# Editing a nanobody against the molecular chaperone TorD

The target is the molecular chaperone TorD from Geovibrionaceae: MNVNEVCETHKGRDVTFNIFSRVFNDVPDDFSDKLAADTCAYLVSVAEASENGDLKKGAQILNTLLPADKSNLESWFAENRLDRAKDFTFLFVLGQGSVSSYESVYRSPERLIKQEPWSEVKAAYALNGFKKADSNKTIEDHVSLELQFMGLLSKKAAELLQNEDFDGAEIKLKAQKDFYNNHIIKWVPDFCDKVISKSERLHTQFYVAYAYLLKGFLTEDMLFLEDLLGG

The starting nanobody, numbered sequentially like the target, is: QVQLVESGGGLVQAGGSLRLSCAASGFTYDIYVTAWYRQAPGKQRELVAAILDEGGTFYADFVKGRFTISRGNAKNTVYLQMNSLSVEDTAVYYCATKTRGGETNEMDYWGQGTQVTVSS

A model of the two together, with the target as the first chain:
Amino acid sequence: MNVNEVCETHKGRDVTFNIFSRVFNDVPDDFSDKLAADTCAYLVSVAEASENGDLKKGAQILNTLLPADKSNLESWFAENRLDRAKDFTFLFVLGQGSVSSYESVYRSPERLIKQEPWSEVKAAYALNGFKKADSNKTIEDHVSLELQFMGLLSKKAAELLQNEDFDGAEIKLKAQKDFYNNHIIKWVPDFCDKVISKSERLHTQFYVAYAYLLKGFLTEDMLFLEDLLGG
Amino acid sequence: QVQLVESGGGLVQAGGSLRLSCAASGFTYDIYVTAWYRQAPGKQRELVAAILDEGGTFYADFVKGRFTISRGNAKNTVYLQMNSLSVEDTAVYYCATKTRGGETNEMDYWGQGTQVTVSS
Repeated sequence: MNVNEVCETHKGRDVTFNIFSRVFNDVPDDFSDKLAADTCAYLVSVAEASENGDLKKGAQILNTLLPADKSNLESWFAENRLDRAKDFTFLFVLGQGSVSSYESVYRSPERLIKQEPWSEVKAAYALNGFKKADSNKTIEDHVSLELQFMGLLSKKAAELLQNEDFDGAEIKLKAQKDFYNNHIIKWVPDFCDKVISKSERLHTQFYVAYAYLLKGFLTEDMLFLEDLLGG
Repeated sequence: QVQLVESGGGLVQAGGSLRLSCAASGFTYDIYVTAWYRQAPGKQRELVAAILDEGGTFYADFVKGRFTISRGNAKNTVYLQMNSLSVEDTAVYYCATKTRGGETNEMDYWGQGTQVTVSS
């Protein structure tokens, strides 16, 4: 691959991390619906081209969910927002049997928020210049922020490569590999599996589809990144 | 300053009815879900019912059609109509809310609770 193709690959990784970050961040709104409408065909196309079983499953579910006529997806998402809001609320908000969106809950002995994984995540963000907006109150080890951080590292790597700073780009990509190994792989696949396990209780299969897509994407992206960095 | 005030609890005989109210005040953000939880002595707090700002509702399985959650004409009041009460419904009932964009996805604010006691 030439430098331009490598830059575009990392820009694509940035976009993909942010799609998943937004989907799992909060209850659906106008912005998240527009993003889903604008990007779901792209995700299906990429996932169908892959040999990864989770990506193929996610694409299959998403294709079944979407209308056959895709010329007005933005209106379609707006019309089914209530069912997706009910599913988000059931999955992540009401408690009893909810799926936790915080790394500390999966990895701490007490299964509580704001534990050692949270402190480690904050340190990684600080080392790499990631700062959430002051208005964003989300606790730092939420799945949406960890994914947004990965997107930022991909974006910075692409910018450094475009400026021919290959050593700087490698530093950002190595920080991604470290964050995968120390954090994301240790809990986000389990988060996805817990969402999938609730499928019979949901009004739509939207979050199940995106959980499969996220799980498969992380597997393939981690392999890509390890091959890129020599192991 | 954010407050949730429950009212309408009390002593009622089995088979009777109560209407609980949750009045929210001091909120500057949109409340996206309001829920009723209950806790009996020695038991874990459990969801009873919830209502979304756009009108979707949730009920625990044990409700079995006996309770109805609704929103008052003033958007900041939510009701729980409880019919066909039995002694197993005896608990402290808590109102809780989630606003958009809080620190966690979990319920942000809780009331002090109102006692419901069902006598045989």

All structures and effects on binding are computed predictions, and none has been measured.

## 1. G56S

Binder G56, in CDR2, only grazes target L82 and K86. Serine makes a poorer predicted binder, so the starting nanobody remains the working design. S56 hydrogen-bonds to target K86, but binder E103 loses its backbone bond with target I139, which may outweigh the gain.

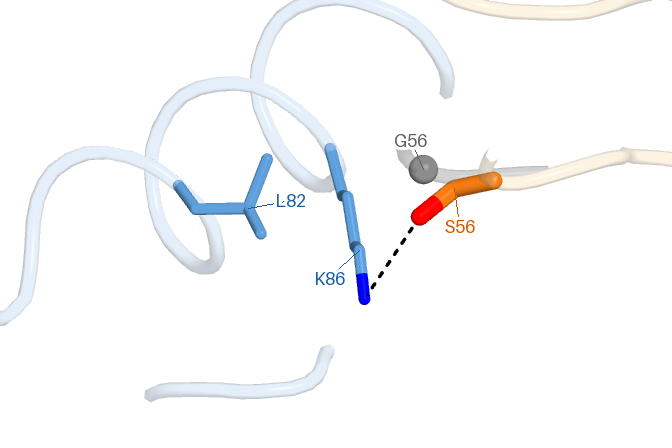
G56S beside target L82 and K86, with the old side chain gray, the new one orange and target residues blue. These views use one predicted model apiece and draw its polar contacts as dashes; the discussion ignores those that don't recur across predictions.

## 2. V33I+L52Y+G102K

In CDR2, L52 rests against target A85, K86 and T89. CDR1's V33 brushes target T89, V93 and L94, and CDR3's G102 brushes target K137 and T138. The design comes out far behind in the prediction. I33 and Y52 both contact target T89, but binder Y32 loses its hydrogen bond there, and K102 approaches the like-charged target K137. Either could contribute, though no edit is isolated.

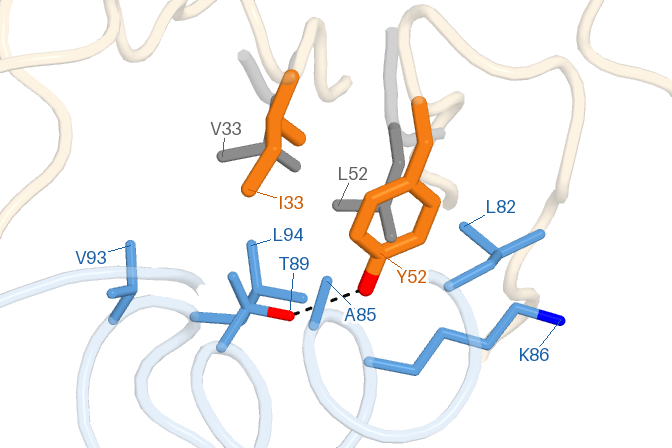
L52Y and V33I with target L82, K86, T89 and V93.

## 3. L52P+G101T+E103G

Binder L52 covers target A85, K86 and T89, while the CDR3 backbone at G101 and E103 hydrogen-bonds to target D26 and I139, respectively. The combination is predicted to be very harmful. The nanobody cannot be placed reliably, so contacts offer no explanation, although all three edits alter backbone flexibility.

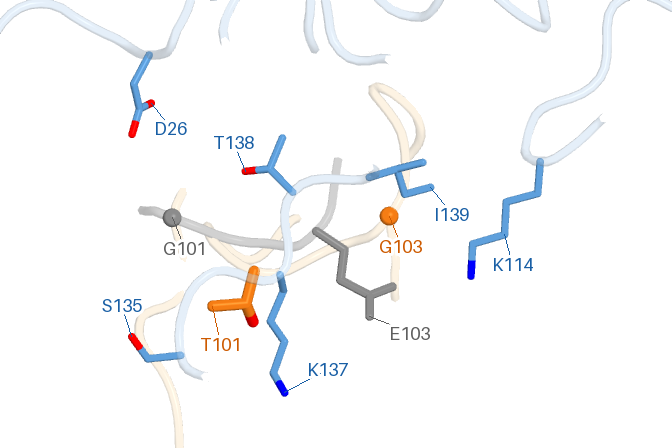
E103G and G101T with target D26, K137 and I139.

## 4. A50T

CDR2's A50 sits against target L94. Threonine gives a much poorer predicted binder. T50 still touches that leucine, but CDR3 loses backbone bonds to target Y102 and I139. The branched side chain may be too bulky for the nanobody to seat closely.

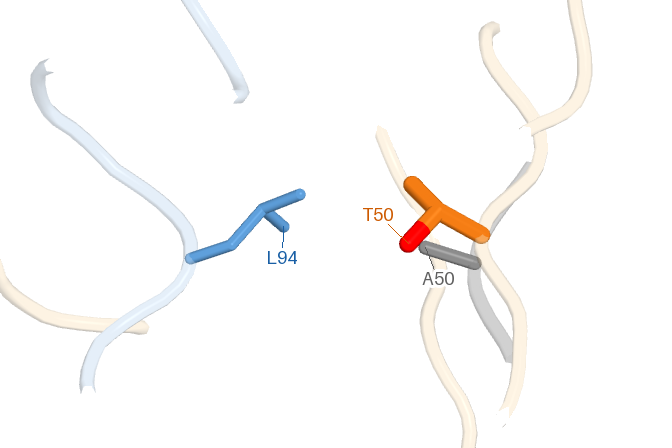
A50T beside target L94.

## 5. G56Y+F58T+N105Y

In CDR2, G56 makes little contact, whereas F58 lies across target K86, T89, F90 and L94. CDR3's N105 touches target F92 and hydrogen-bonds to Y102 and H142. In the prediction, this design falls far behind. The nanobody shifts, with Y56 against target V27, A85 and T89, Y105 against target S98 and R111, and T58 scarcely engaged. Lost aromatic packing and added bulk could both be responsible.

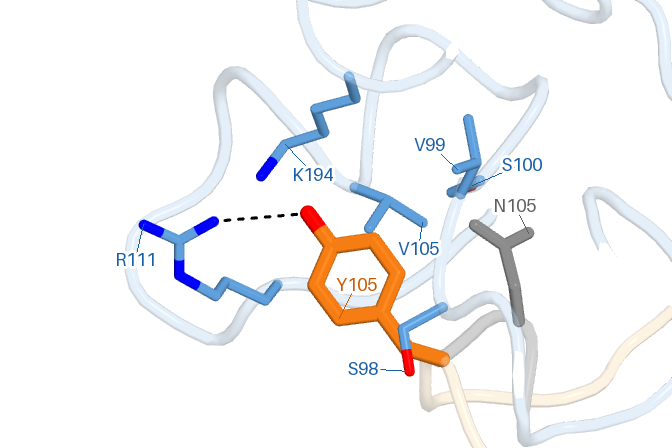
N105Y with target S98 and R111, the old binder overlaid on the new pose.

## 6. M107L

CDR3's M107 lightly touches target V93 and L94. Leucine is predicted to be harmless but no real improvement, and is not kept. L107 settles against target V93, apparently adding too little to matter.

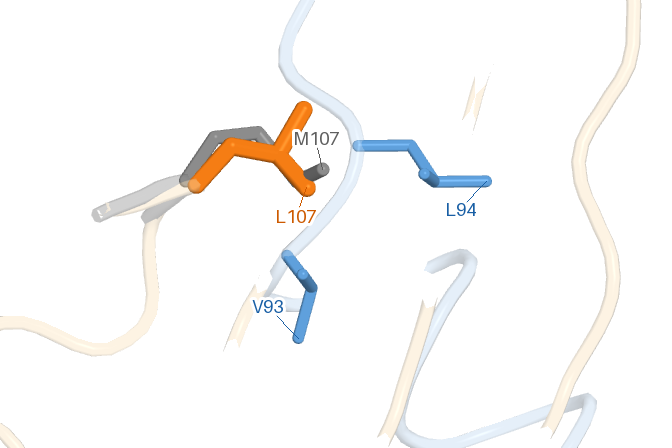
M107L with target V93 and L94.

## 7. A35D

A35, in CDR1, just reaches target L94. The aspartate design is a far poorer predicted binder. Its placement is uncertain, but burying a charge beside a leucine is plausibly costly.

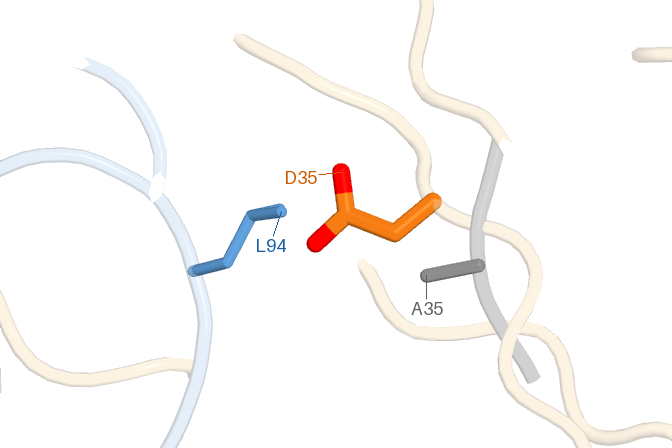
A35D beside target L94.

## 8. N105W

Binder N105 contacts target F92, Y102 and H142. Tryptophan is predicted to be strongly harmful. W105 keeps a hydrogen bond to target H142 but trades F92 and Y102 for N25 and D26, suggesting that the original site suits a compact polar residue.

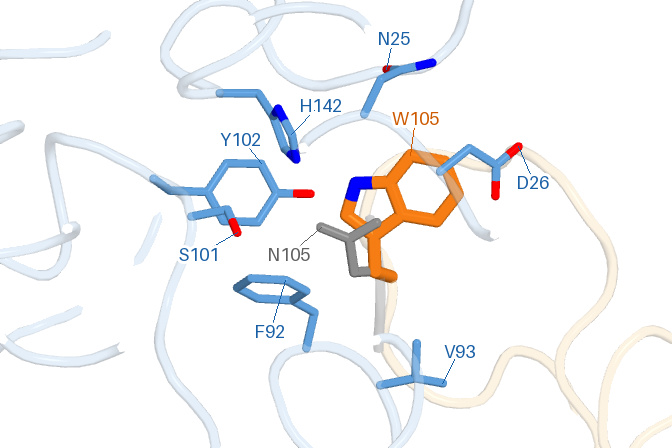
N105W among target N25, D26, F92, Y102 and H142.

## 9. F58H

The ring of binder F58 spans target K86, T89, F90 and L94. Histidine leaves the design far behind in the prediction. No dependable pose emerges, but a smaller, more polar ring probably suits this largely hydrophobic patch less well.

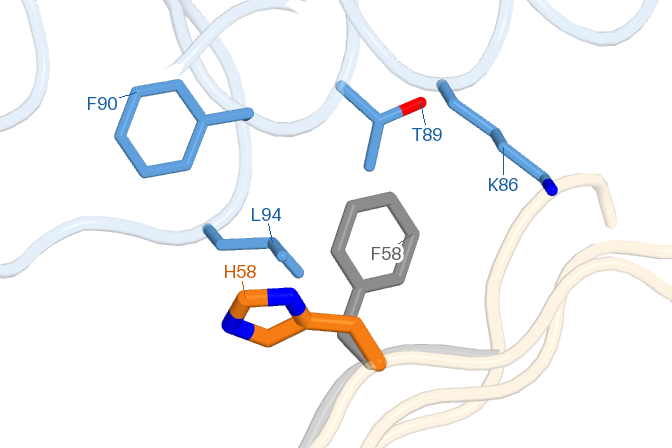
F58H overlaid on the earlier pose, with target K86, T89, F90 and L94.

## 10. E54W

CDR2's E54 makes only glancing contact with target L82. With tryptophan, the nanobody is a much poorer predicted binder. The modelled complex is too uncertain to show whether added bulk or lost charge is the cause.

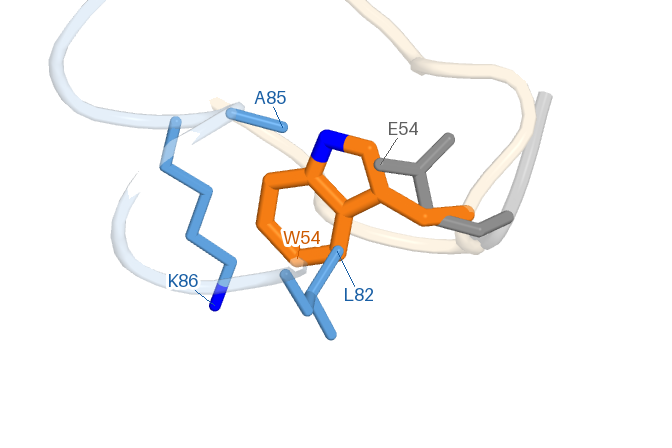
E54W overlaid on the earlier pose, with target L82, A85 and K86.

## 11. F58R

This edit replaces the binder ring covering target K86, T89, F90 and L94. It is predicted to be harmful. R58 retains target F90 and hydrogen-bonds to H203 and the R201 backbone, but lies near R201's positive charge. These bonds seem not to repay the lost packing.

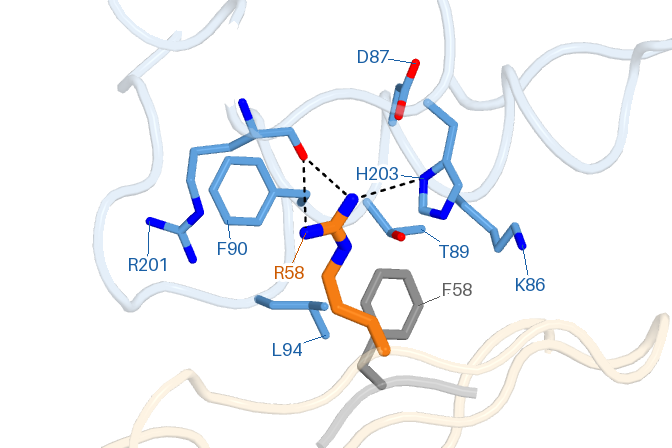
F58R with target F90, L94, R201 and H203.

## 12. V33Q+G56Q+N105I

Binder V33 and G56 hardly meet the target, while N105 engages target F92, Y102 and H142. The prediction puts this design far behind the working design, still the starting nanobody. No trustworthy pose is found. Isoleucine cannot form asparagine's side-chain hydrogen bonds, but its share of the loss is unknown.

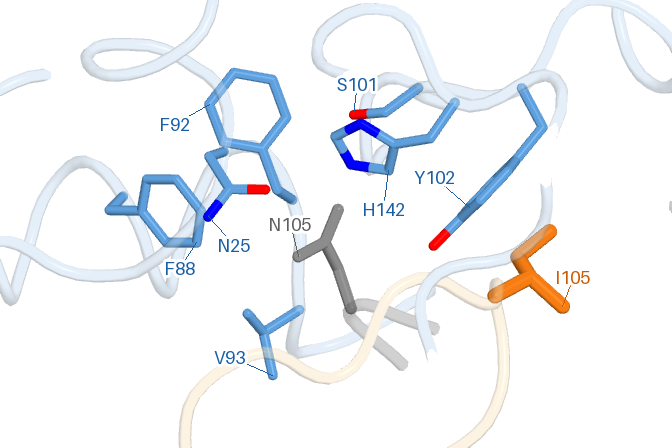
N105I overlaid on the earlier pose, with target F92, Y102 and H142.

## 13. T99E

CDR3's T99 has no persistent contact with the target. Glutamate gives a better predicted binder, which becomes the working design. E99 also lacks a steady partner, while binder N105 switches a hydrogen bond from target H142 to S101. The contacts do not explain the gain, though attraction to target K137 is possible.

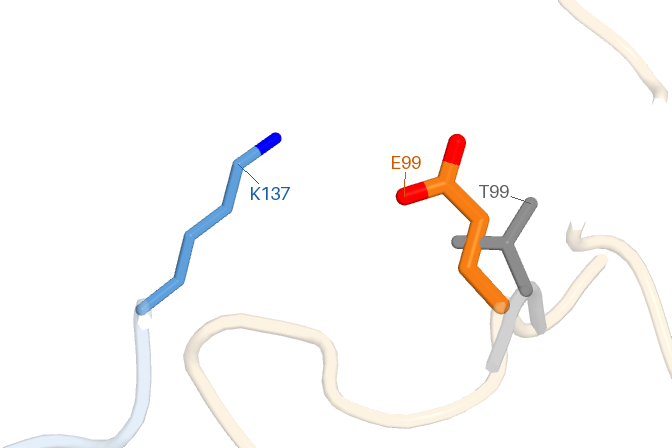
T99E with target K137.

## 14. R100Y

In the working design, CDR3's R100 leans on target V27. Tyrosine comes out behind in the prediction and is dropped. Y100 touches the same valine, and binder N105 returns from target S101 to H142. The cause is unclear, but arginine's charge may suit the neighbouring target D26.

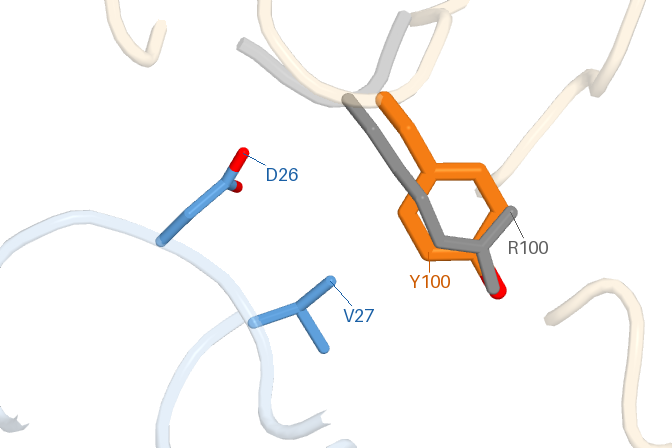
R100Y with target D26 and V27.

## 15. T28I+G55D+E103Y

Neither T28 in CDR1 nor G55 in CDR2 steadily contacts the target. Binder E103 forms a salt bridge with target K114 and backbone bonds to Y102 and I139. Together the edits are predicted to be helpful, and all are carried forward. Y103 lies against target I139, binder E99 gains a salt bridge with target K137, and I28 and D55 remain unengaged. Tyrosine is the likeliest contributor, but this design alone cannot establish that.

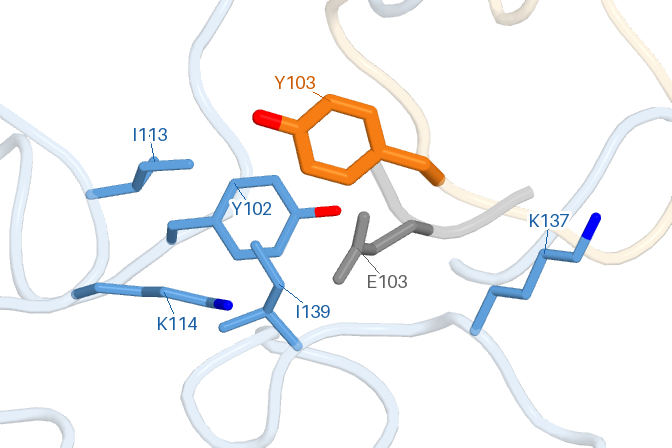
E103Y with target Y102, K114, K137 and I139.

## 16. M107F

Binder M107 still only skims target V93 and L94. Phenylalanine comes out ahead in the prediction and joins the working design. F107 presses against target V93, binder E106 touches and hydrogen-bonds to target Y102, and binder D108 forms a salt bridge with target K137. Leucine also reached V93, without benefit in an earlier background, so the larger ring may help by repositioning CDR3.

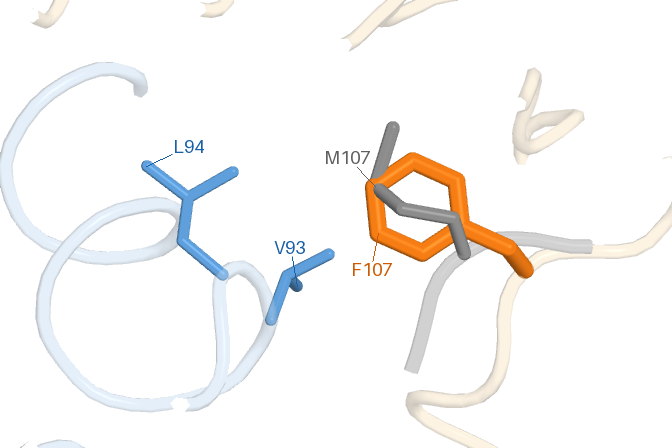
M107F with target V93 and L94.

## 17. Y103E

Binder Y103 now nestles among target N25, T138, S144 and L145, hydrogen-bonding to Q148 and, through its backbone, to N25 and I139. Restoring glutamate is predicted to be very harmful, so tyrosine stays. The pose shifts, E103 holds only target I139, and binder A50 loses target L94. This reversal isolates position 103 and suggests that its ring anchors the loop.

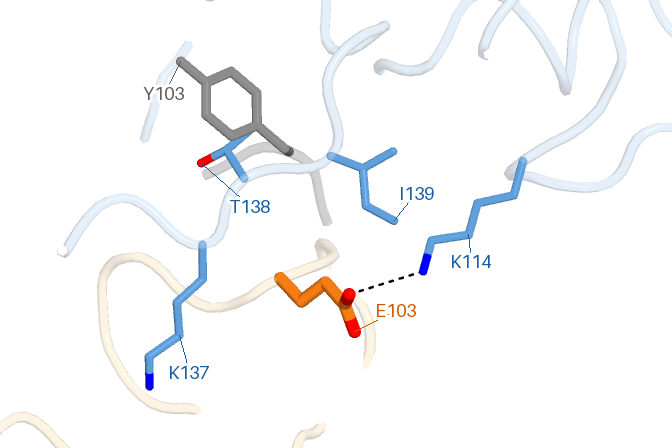
Y103E with target K114, K137, T138 and I139, the old binder overlaid on the new pose.

## What the predictions favor

The best design, T28I+G55D+T99E+E103Y+M107F, is a far better predicted binder than the starting nanobody and has a confidently modelled interface: QVQLVESGGGLVQAGGSLRLSCAASGFIYDIYVTAWYRQAPGKQRELVAAILDEDGTFYADFVKGRFTISRGNAKNTVYLQMNSLSVEDTAVYYCATKERGGYTNEFDYWGQGTQVTVSS

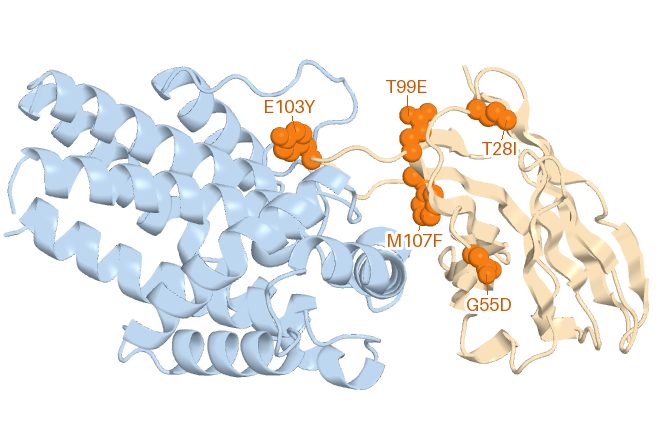
The final complex, with the target pale blue, the binder pale orange and the changed side chains as orange spheres.

Against the target's helical surface from A85 to L94, the predictions favor close, mostly hydrophobic packing: phenylalanine at binder positions 58 and 107, leucine at 47 and 52, and small alanines at 35 and 50. Binder Y32 and Y37 add hydrogen bonds to target T89 and the L94 backbone.

In CDR3, they favor tyrosine at 103, a compact asparagine at 105 and arginine over tyrosine at 100, with acidic residues at 99 and 108 facing target K137. Binder I28 and D55 have no demonstrated role of their own.

The changes to avoid, on these predictions, are charge or branching at the alanines beside target L94, polar replacements for binder F58, bulky residues at 105, serine at 56, tryptophan at 54 and loss of the ring at 103. A new hydrogen bond is seldom favored when it comes at the cost of existing packing or CDR3's backbone bonds.